User: The target is the RNA polymerase subunit sigma-24 from Bacillales, possibly just one domain of it, and the design is a helical minibinder.

Target sequence: MIKAIKDSIMLKKIKEKDIDAVLSWFEARKSKFYKIGWAYLKNHHDVEDVFHNTILKVHDHIDTLKQDRYFETWVTSIFINECRDIYRRNKRRQQENAIEGSEAGQHPSDRLDLLDALDQVDEKFREPILLKYIQGFSQEEIAGILGLPLGTVKSRIYRGLLILRKEYGGAGHDMQ

Starting binder: MSKSDEQTIKFVELMKRFENGEITQKEMGKEFEANFDGEEAYEIYQEYAEDFSDAAQQVMLLAIALALGESEEEEEESQ

Structure prediction before any mutation:
């Protein structure tokens, strides 16, 4: 309840073109968005670029938001599109240089978390799992964010979870 | 005390023990698998996990995701 009131006040300021309100909104949610950005990009500077670009686009395009209740999913859609754009740019650069920054998933860790486990999962399965479990969106919200039919979101989450279980479940192997 | 309250207490205690280094990730995963349903655990996680370190949160999310993958597999087989 108190969070919902603070979010409503913040959105009103954002609609009034208060850029500091946009910054504050992201600052309160930075950890979750950073995890999403990191899952795509594995590079601090690139994730910072996504934040900067997203903040500017929110500021510039807030007048296109149809209803206030869609603000978070709308912002997340912008953020995901920025991640995809930089990811594709980096992938082209790797292929041209024949130097692979395949350092994602190479981190020597004595722990395994969801982000690490998802490195072995195809991007199309990874995206909806990140949005559901790190951001906490419903499958309907994820369908809107990704521009996919609801059935496709459900199927991709299902298949992604099965891949994770096969790779890392109790019948799986030592992660070391 | 209700079953939901018992599960909440168990979940919070499990996260505390892992965060404090009292149990390993492997031990936490075994105890998680023995005591929790993935959907119920995720609901508790959403309410209480913010009080814990980011590392503990992300490790617990993997445990929850693996349990949910098991539930999806079982649901498909029963069809």
């Amino acid at each position: 309840m108190i969070k919902a009131i603070k979010d409503s006040i913040m959105l009103k300021k954002i609609k009034e073109k208060d850029i500091d309100a946009v910054l504050s909104w992201f600052e309160a949610r930075k950890s979750k968005f950073y995890k999403i950005g990191w899952a795509y990009l594995k590079n601090h500077h690139d994730v910072e670029d996504v934040f900067h670009n997203t903040i500017l686009k929110v500021h510039d395009h807030i007048d296109t938001l149809k209803q206030d209740r869609y603000f978070e999913t709308w912002v997340t859609s912008i953020f995901i599109n920025e991640c995809r754009d930089i990811y594709r740019r980096n992938k082209r650069r790797q292929q041209e240089n024949a130097i692979e920054g395949s350092e994602a998933g190479q981190h020597p860790s004595d722990r395994l978390d969801l982000l690490d486990a998802l490195d072995q999962v195809d991007e199309k399965f990874r995206e909806p799992i990140l949005l559901k479990y790190i951001q906490g969106f419903s499958q309907e919200e994820i369908a809107g964010i990704l521009g996919l039919p609801l059935g496709t979101v459900k199927s991709r989450i299902y298949r992604g979870l099965l891949i994770l279980r096969k790779e890392y479940g109790g019948a799986g192997h030592d992660m070391q | 005390m209700s079953k939901s309250d018992e599960q909440t207490i168990k979940f919070v205690e499990l996260m505390k023990r892992f965060e404090n280094g009292e149990i390993t990730q492997k031990e936490m995963g075994k105890e998680f698998e023995a005591n929790f349903d993935g959907e119920e655990a995720y609901e508790i996680y959403q309410e209480y996990a913010e009080d814990f370190s980011d590392a503990a949160q992300q490790v617990m999310l993997l445990a929850i995701a693996l349990a949910l993958g098991e539930s999806e597999e079982e649901e498909e087989e029963s069809q």

Where do they meet?

Model: The binder's fourth helix lies along the target, with additional contacts from the other helices. The target site includes Lys35, a loop from Arg111 to Asp113 followed by Leu114 and Leu115, Tyr133, and a helical face from Tyr158 to Tyr168. All structures and outcomes here are model predictions, untested by experiment. Each binder mutant is compared with the parent, meaning the best design so far.

User: What happens with Leu66Val and Glu70Leu, both in helix 4?

Model: Predicted binding is weaker. In the parent, Leu66 rests against the target's Leu164 and Tyr168, while Glu70 forms a salt bridge with its Arg165. Valine has less reach and leucine has no charge, but the mutant cannot be placed reliably, so either could be responsible.

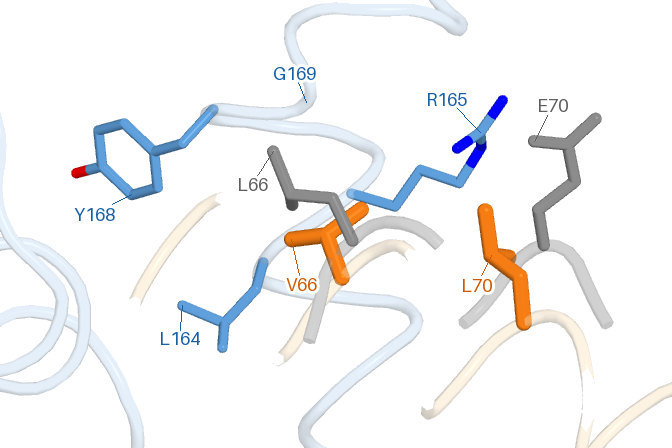
Leu66Val and Glu70Leu near Leu164, Arg165 and Tyr168, with old side chains gray, new ones orange and target residues blue. In every panel, a dashed line is a polar contact in that particular model; some don't hold up in repeat predictions, and the text doesn't count them.

User: And Leu62Tyr, in the same helix?

Model: It is predicted to impair binding severely. Leu62 nestles among target residues Leu112, Asp113, Leu114 and Ala117. With tyrosine, no dependable binding arrangement emerges, perhaps because its ring is too large for that space.

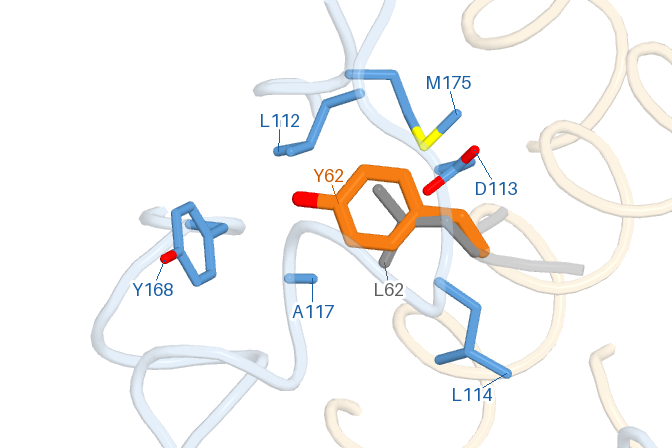
Leu62Tyr with the target's Leu112, Asp113, Leu114 and Ala117.

User: How about Glu50Val in helix 3 with Asp54Pro in helix 4?

Model: Predicted binding is much weaker. Glu50 only grazes the target's Lys32, but Asp54 pairs with its Lys35. The mutant, whose position is uncertain, removes both negative charges near these lysines, and proline may also disturb the helix.

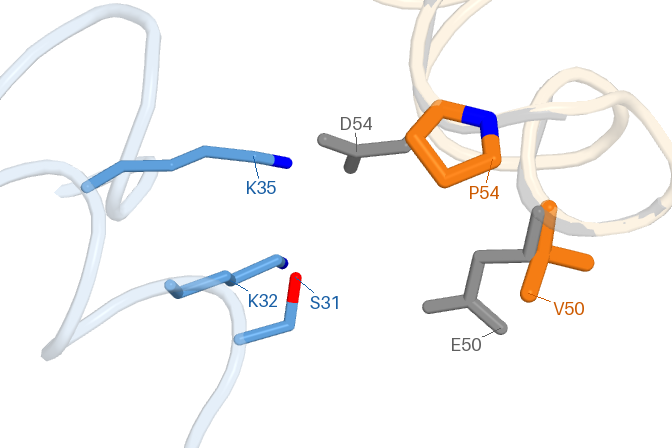
Glu50Val and Asp54Pro laid onto the parent's pose, near target Lys32 and Lys35.

User: What does Phe18Tyr in helix 1 do alongside Leu62Pro?

Model: The pair is predicted to impair binding greatly. The parent's Phe18 leans on target Arg111, and Leu62 sits by target Leu114; the mutant has no convincing placement. Proline inside a helix breaks backbone hydrogen bonding, making it the likelier culprit, though neither mutation is tested alone.

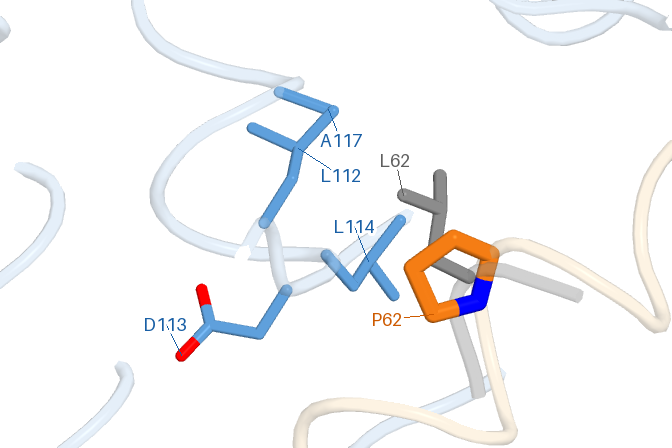
Leu62Pro laid onto the parent's pose, beside target Leu112, Leu114 and Ala117.

User: What about Gln25Ile, in helix 2?

Model: Binding is predicted to be far weaker. Gln25 touches the target's Leu112 and hydrogen-bonds to its backbone. Isoleucine's side chain cannot make that bond, which may be why the model finds no trustworthy pose.

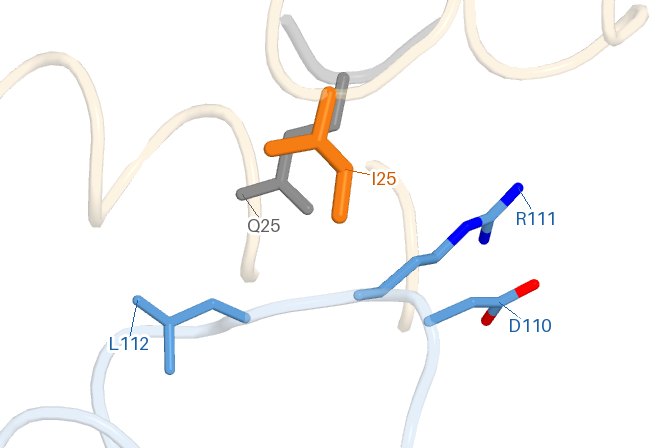
Gln25Ile laid onto the parent's pose, by target Asp110, Arg111 and Leu112.

User: And Tyr42Phe in helix 3 with Leu61Pro in helix 4?

Model: Predicted binding falls steeply. Tyr42 hydrogen-bonds to the backbone of target Lys132 and Tyr133, and Leu61 lies against target Leu114 and Tyr133. Phenylalanine lacks the hydroxyl and proline can kink a helix. With the mutant's placement unresolved, both remain suspects.

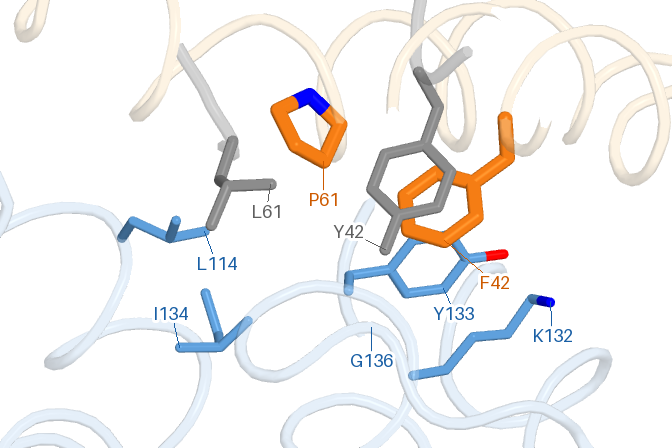
Tyr42Phe and Leu61Pro around the target's Leu114, Lys132 and Tyr133.

User: How do Glu72Asp and Glu73Arg fare, near the end of helix 4?

Model: Predicted binding is about the same, and the parent stays. Glu72 touches target Tyr158, while Glu73 touches Leu162 and pairs with Arg165. Neither replacement keeps a steady contact, and the binder's Glu76 also leaves Tyr158, although its Val59 gains target Asp113. These glutamate contacts seem to contribute little here.

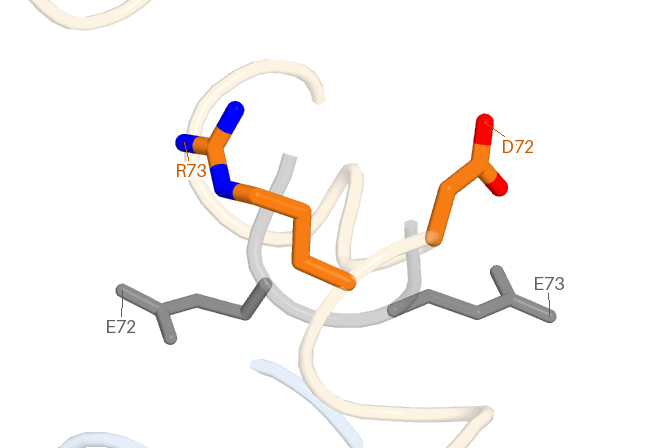
Glu72Asp and Glu73Arg, with the parent laid onto the new pose and no target residue close enough to draw.

User: What about Glu72Leu alone?

Model: It is predicted to improve binding greatly, and this mutant becomes the parent. Where glutamate meets only Tyr158, leucine lies against the target's Tyr158, Leu161 and Leu162, a hydrophobic patch that plausibly prefers an uncharged partner. Elsewhere, binder Gln57 gains a hydrogen bond to target Lys35, and binder Val59 and Leu68 reach Asp113 and Leu161, respectively.

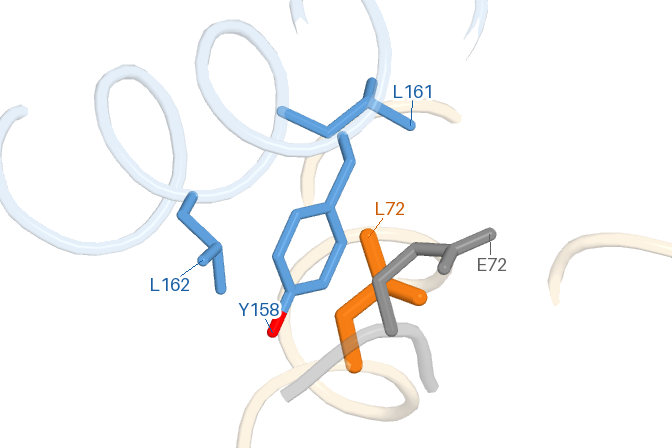
Glu72Leu with the target's Tyr158, Leu161 and Leu162.

User: What does Leu62Gly do to this parent?

Model: Predicted binding is far weaker. Leucine fills the space among target Leu112, Asp113, Leu114 and Ala117, whereas glycine merely brushes Leu114 and is also a poor helix former. Taken with the tyrosine result, this suggests a need for a medium-sized hydrophobic side chain.

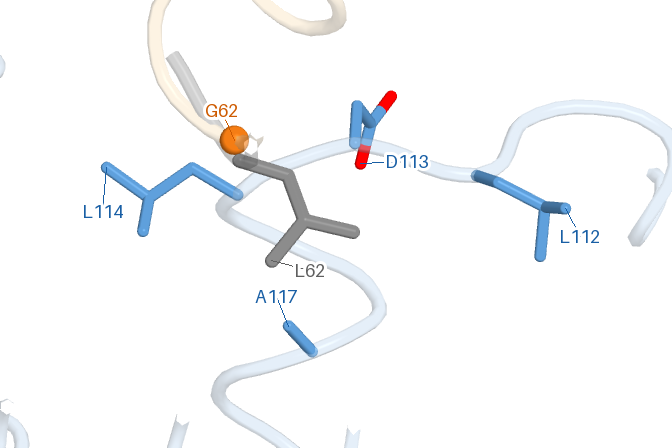
Leu62Gly beside target Leu112, Asp113, Leu114 and Ala117.

User: And Gly38Pro in helix 3 with Gln58Leu in helix 4?

Model: Together they are predicted to impair binding badly. Gly38 has no consistent target contact, but Gln58 lies against the target's Asp113 and Leu115, with a hydrogen bond between its backbone and that of Leu114. The mutant's pose is unreliable. Leucine may suit this partly polar spot poorly, or proline may upset the fold.

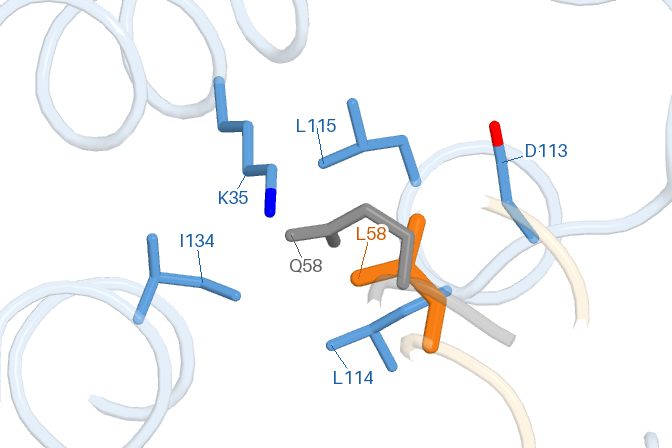
Gln58Leu near the target's Lys35, Asp113, Leu114 and Leu115.

User: What if Gln58Leu comes with Leu66Ile instead?

Model: Predicted binding is again much weaker. Besides replacing Gln58, this puts a beta-branched side chain where Leu66 meets target Leu164, Tyr168 and Gly169, and no clear pose results. The recurrence casts suspicion on Gln58Leu without isolating it.

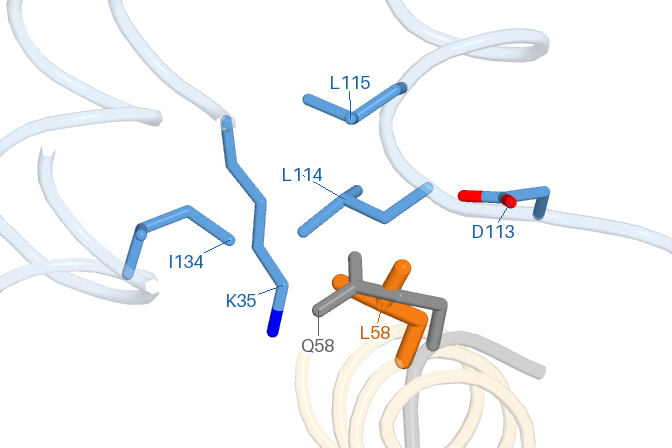
Gln58Leu with target Asp113, Leu114, Leu115 and Ile134.

User: How about Tyr42Ile with Glu76Met, at the tip of helix 4?

Model: They are predicted to impair binding heavily. Ile42 still touches target Tyr133 but loses the hydrogen bonds to the Lys132 and Tyr133 backbone. Met76 trades a hydrogen bond with target Tyr158 for contact with Leu162. Since losing Glu76's contacts is tolerated in an earlier mutant, Tyr42Ile is the likelier cause.

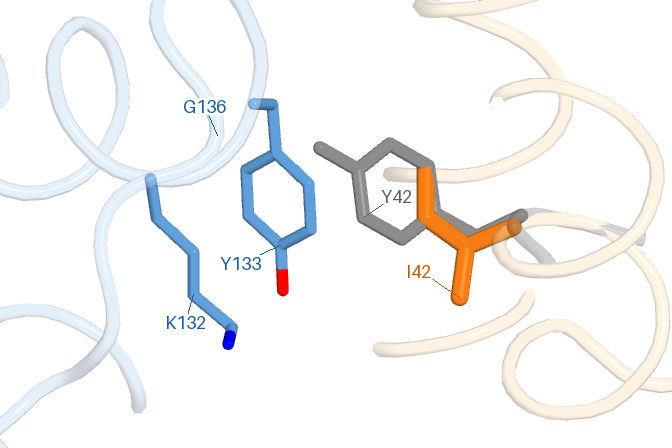
Tyr42Ile beside the target's Lys132, Tyr133 and Gly136.

User: What comes of Glu33Gln in helix 2 with Ala65Leu in helix 4?

Model: Predicted binding is much stronger, so both carry forward into a new parent. Ala65 hardly reaches the target, while leucine settles against its Tyr133, Leu161 and Leu164. Gln33 gives up a salt bridge with target Arg165 and just skims Gly172. Binder Gln58 now hydrogen-bonds to the backbone of target Leu114 and Leu115 in place of its backbone-to-backbone bond, while Val59 and Leu62 leave target Asp113. Filling a hydrophobic gap at 65 is a plausible explanation, but the two mutations are never separated.

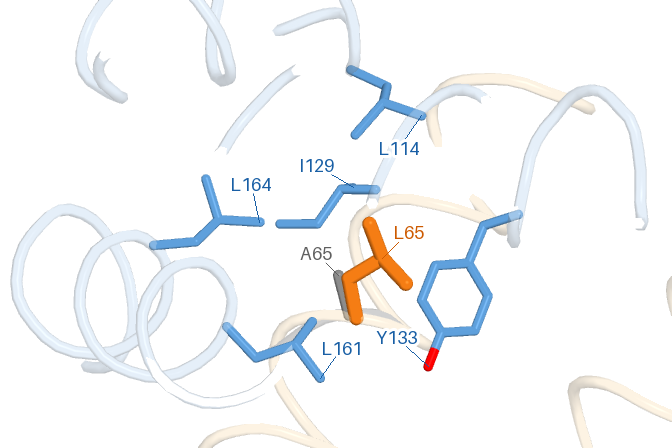
Ala65Leu among target Leu114, Tyr133, Leu161 and Leu164.

User: And Gln58Tyr with Leu72Ala?

Model: That combination is predicted to impair binding. Tyr58 retains contact with target Leu115 but loses Gln58's hydrogen bonds, and Ala72 keeps Tyr158 but falls short of Leu161 and Leu162. Either loss could outweigh the contacts that binder Phe18 and Leu62 regain with target Arg111 and Asp113.

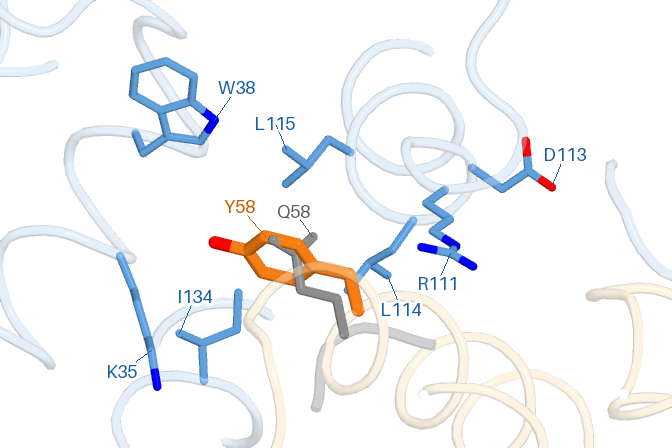
Gln58Tyr near the target's Asp113, Leu114 and Leu115.

User: What about Gln58His with Glu70Asp?

Model: Predicted binding is weaker. His58 still touches target Leu114 and Leu115, but hydrogen-bonds to Asp113 instead of their backbone. Asp70 gains a salt bridge with target Arg165 as binder Glu73 loses one. That looks like an even trade, which points tentatively to position 58.

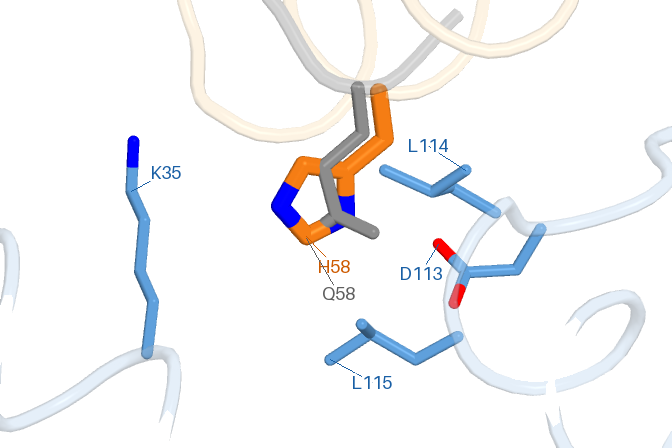
Gln58His with target Lys35, Asp113, Leu114 and Leu115.

User: How do Glu70Lys and Glu76Val fare?

Model: They leave predicted binding essentially unchanged, and are not kept. Lys70 lies against target Arg165, as glutamate does, despite the like charge. Val76 loses the hydrogen bond to target Tyr158 and scarcely touches it. Neither glutamate appears essential.

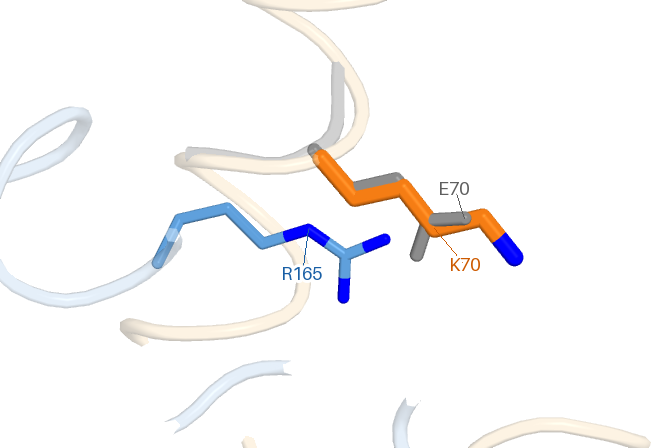
Glu70Lys next to the target's Arg165.

User: What does Gln25Ile do in the current parent?

Model: It is predicted to impair binding, though less drastically than before. Ile25 touches target Leu112 but lacks glutamine's hydrogen bond to its backbone, and binder Leu62 loses contact with Leu112 too. The stronger interface elsewhere may cushion the loss.

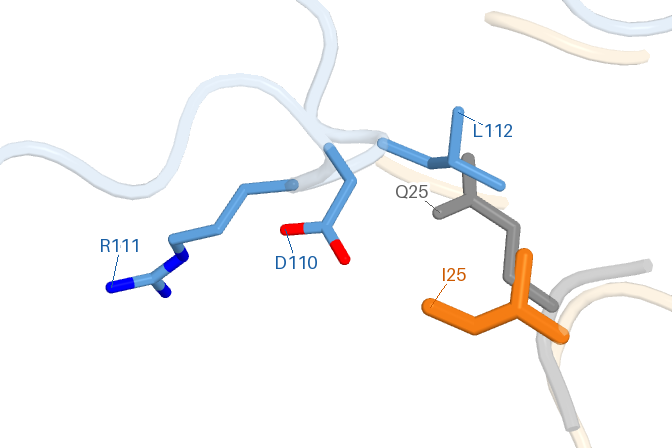
Gln25Ile beside target Asp110, Arg111 and Leu112.

User: And Leu61Phe?

Model: Predicted binding is far weaker. Phe61 keeps leucine's contacts with target Leu114 and Tyr133 and adds Ile134, while binder Leu65 and Leu68 gain Ile129 and Leu161. However, binder Asp54 loses its salt bridge with target Lys35, and Gln58 loses its hydrogen bonds to the target backbone. The larger ring may push this part of the helix out of position.

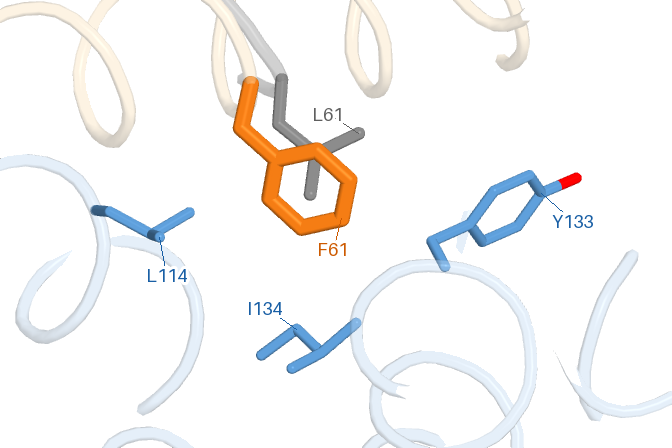
Leu61Phe with the target's Leu114, Tyr133 and Ile134.

User: Which design is best overall?

Model: The one carrying Glu33Gln, Ala65Leu and Glu72Leu. Its modelled interface is confident, and its predicted binding is much stronger than the starting binder's.

Final binder: MSKSDEQTIKFVELMKRFENGEITQKEMGKEFQANFDGEEAYEIYQEYAEDFSDAAQQVMLLAILLALGESLEEEEESQ

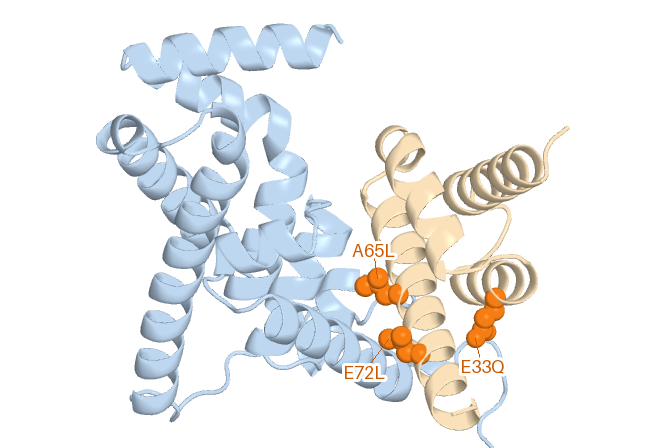
The final complex, with the target pale blue, the binder pale orange and side chains that differ from the start as orange spheres.

User: What does this target want from a binder?

Model: The predictions favor a row of leucines along helix 4. Binder Leu61 and Leu62 cover the area around target Leu114, Leu65 reaches Tyr133, Leu161 and Leu164, Leu66 meets Leu164 and Tyr168, and Leu72 covers Tyr158, Leu161 and Leu162. Single mutations support leucine at 61, 62 and 72; the evidence at 65 and 66 comes from pairs.

Around that row, they favor polar side chains that bond to the target's backbone: Gln25 to Leu112 and, judging from paired mutants, Tyr42 to Lys132 and Tyr133, and Gln58 to Leu114 and Leu115. Binder Asp54 opposite target Lys35 also seems worth keeping, whereas positions 70, 73 and 76 look more tolerant.

They argue against aromatic rings at 61 or 62, glycine at 62, purely hydrophobic replacements for the backbone-binding residues and, probably, proline in the helices.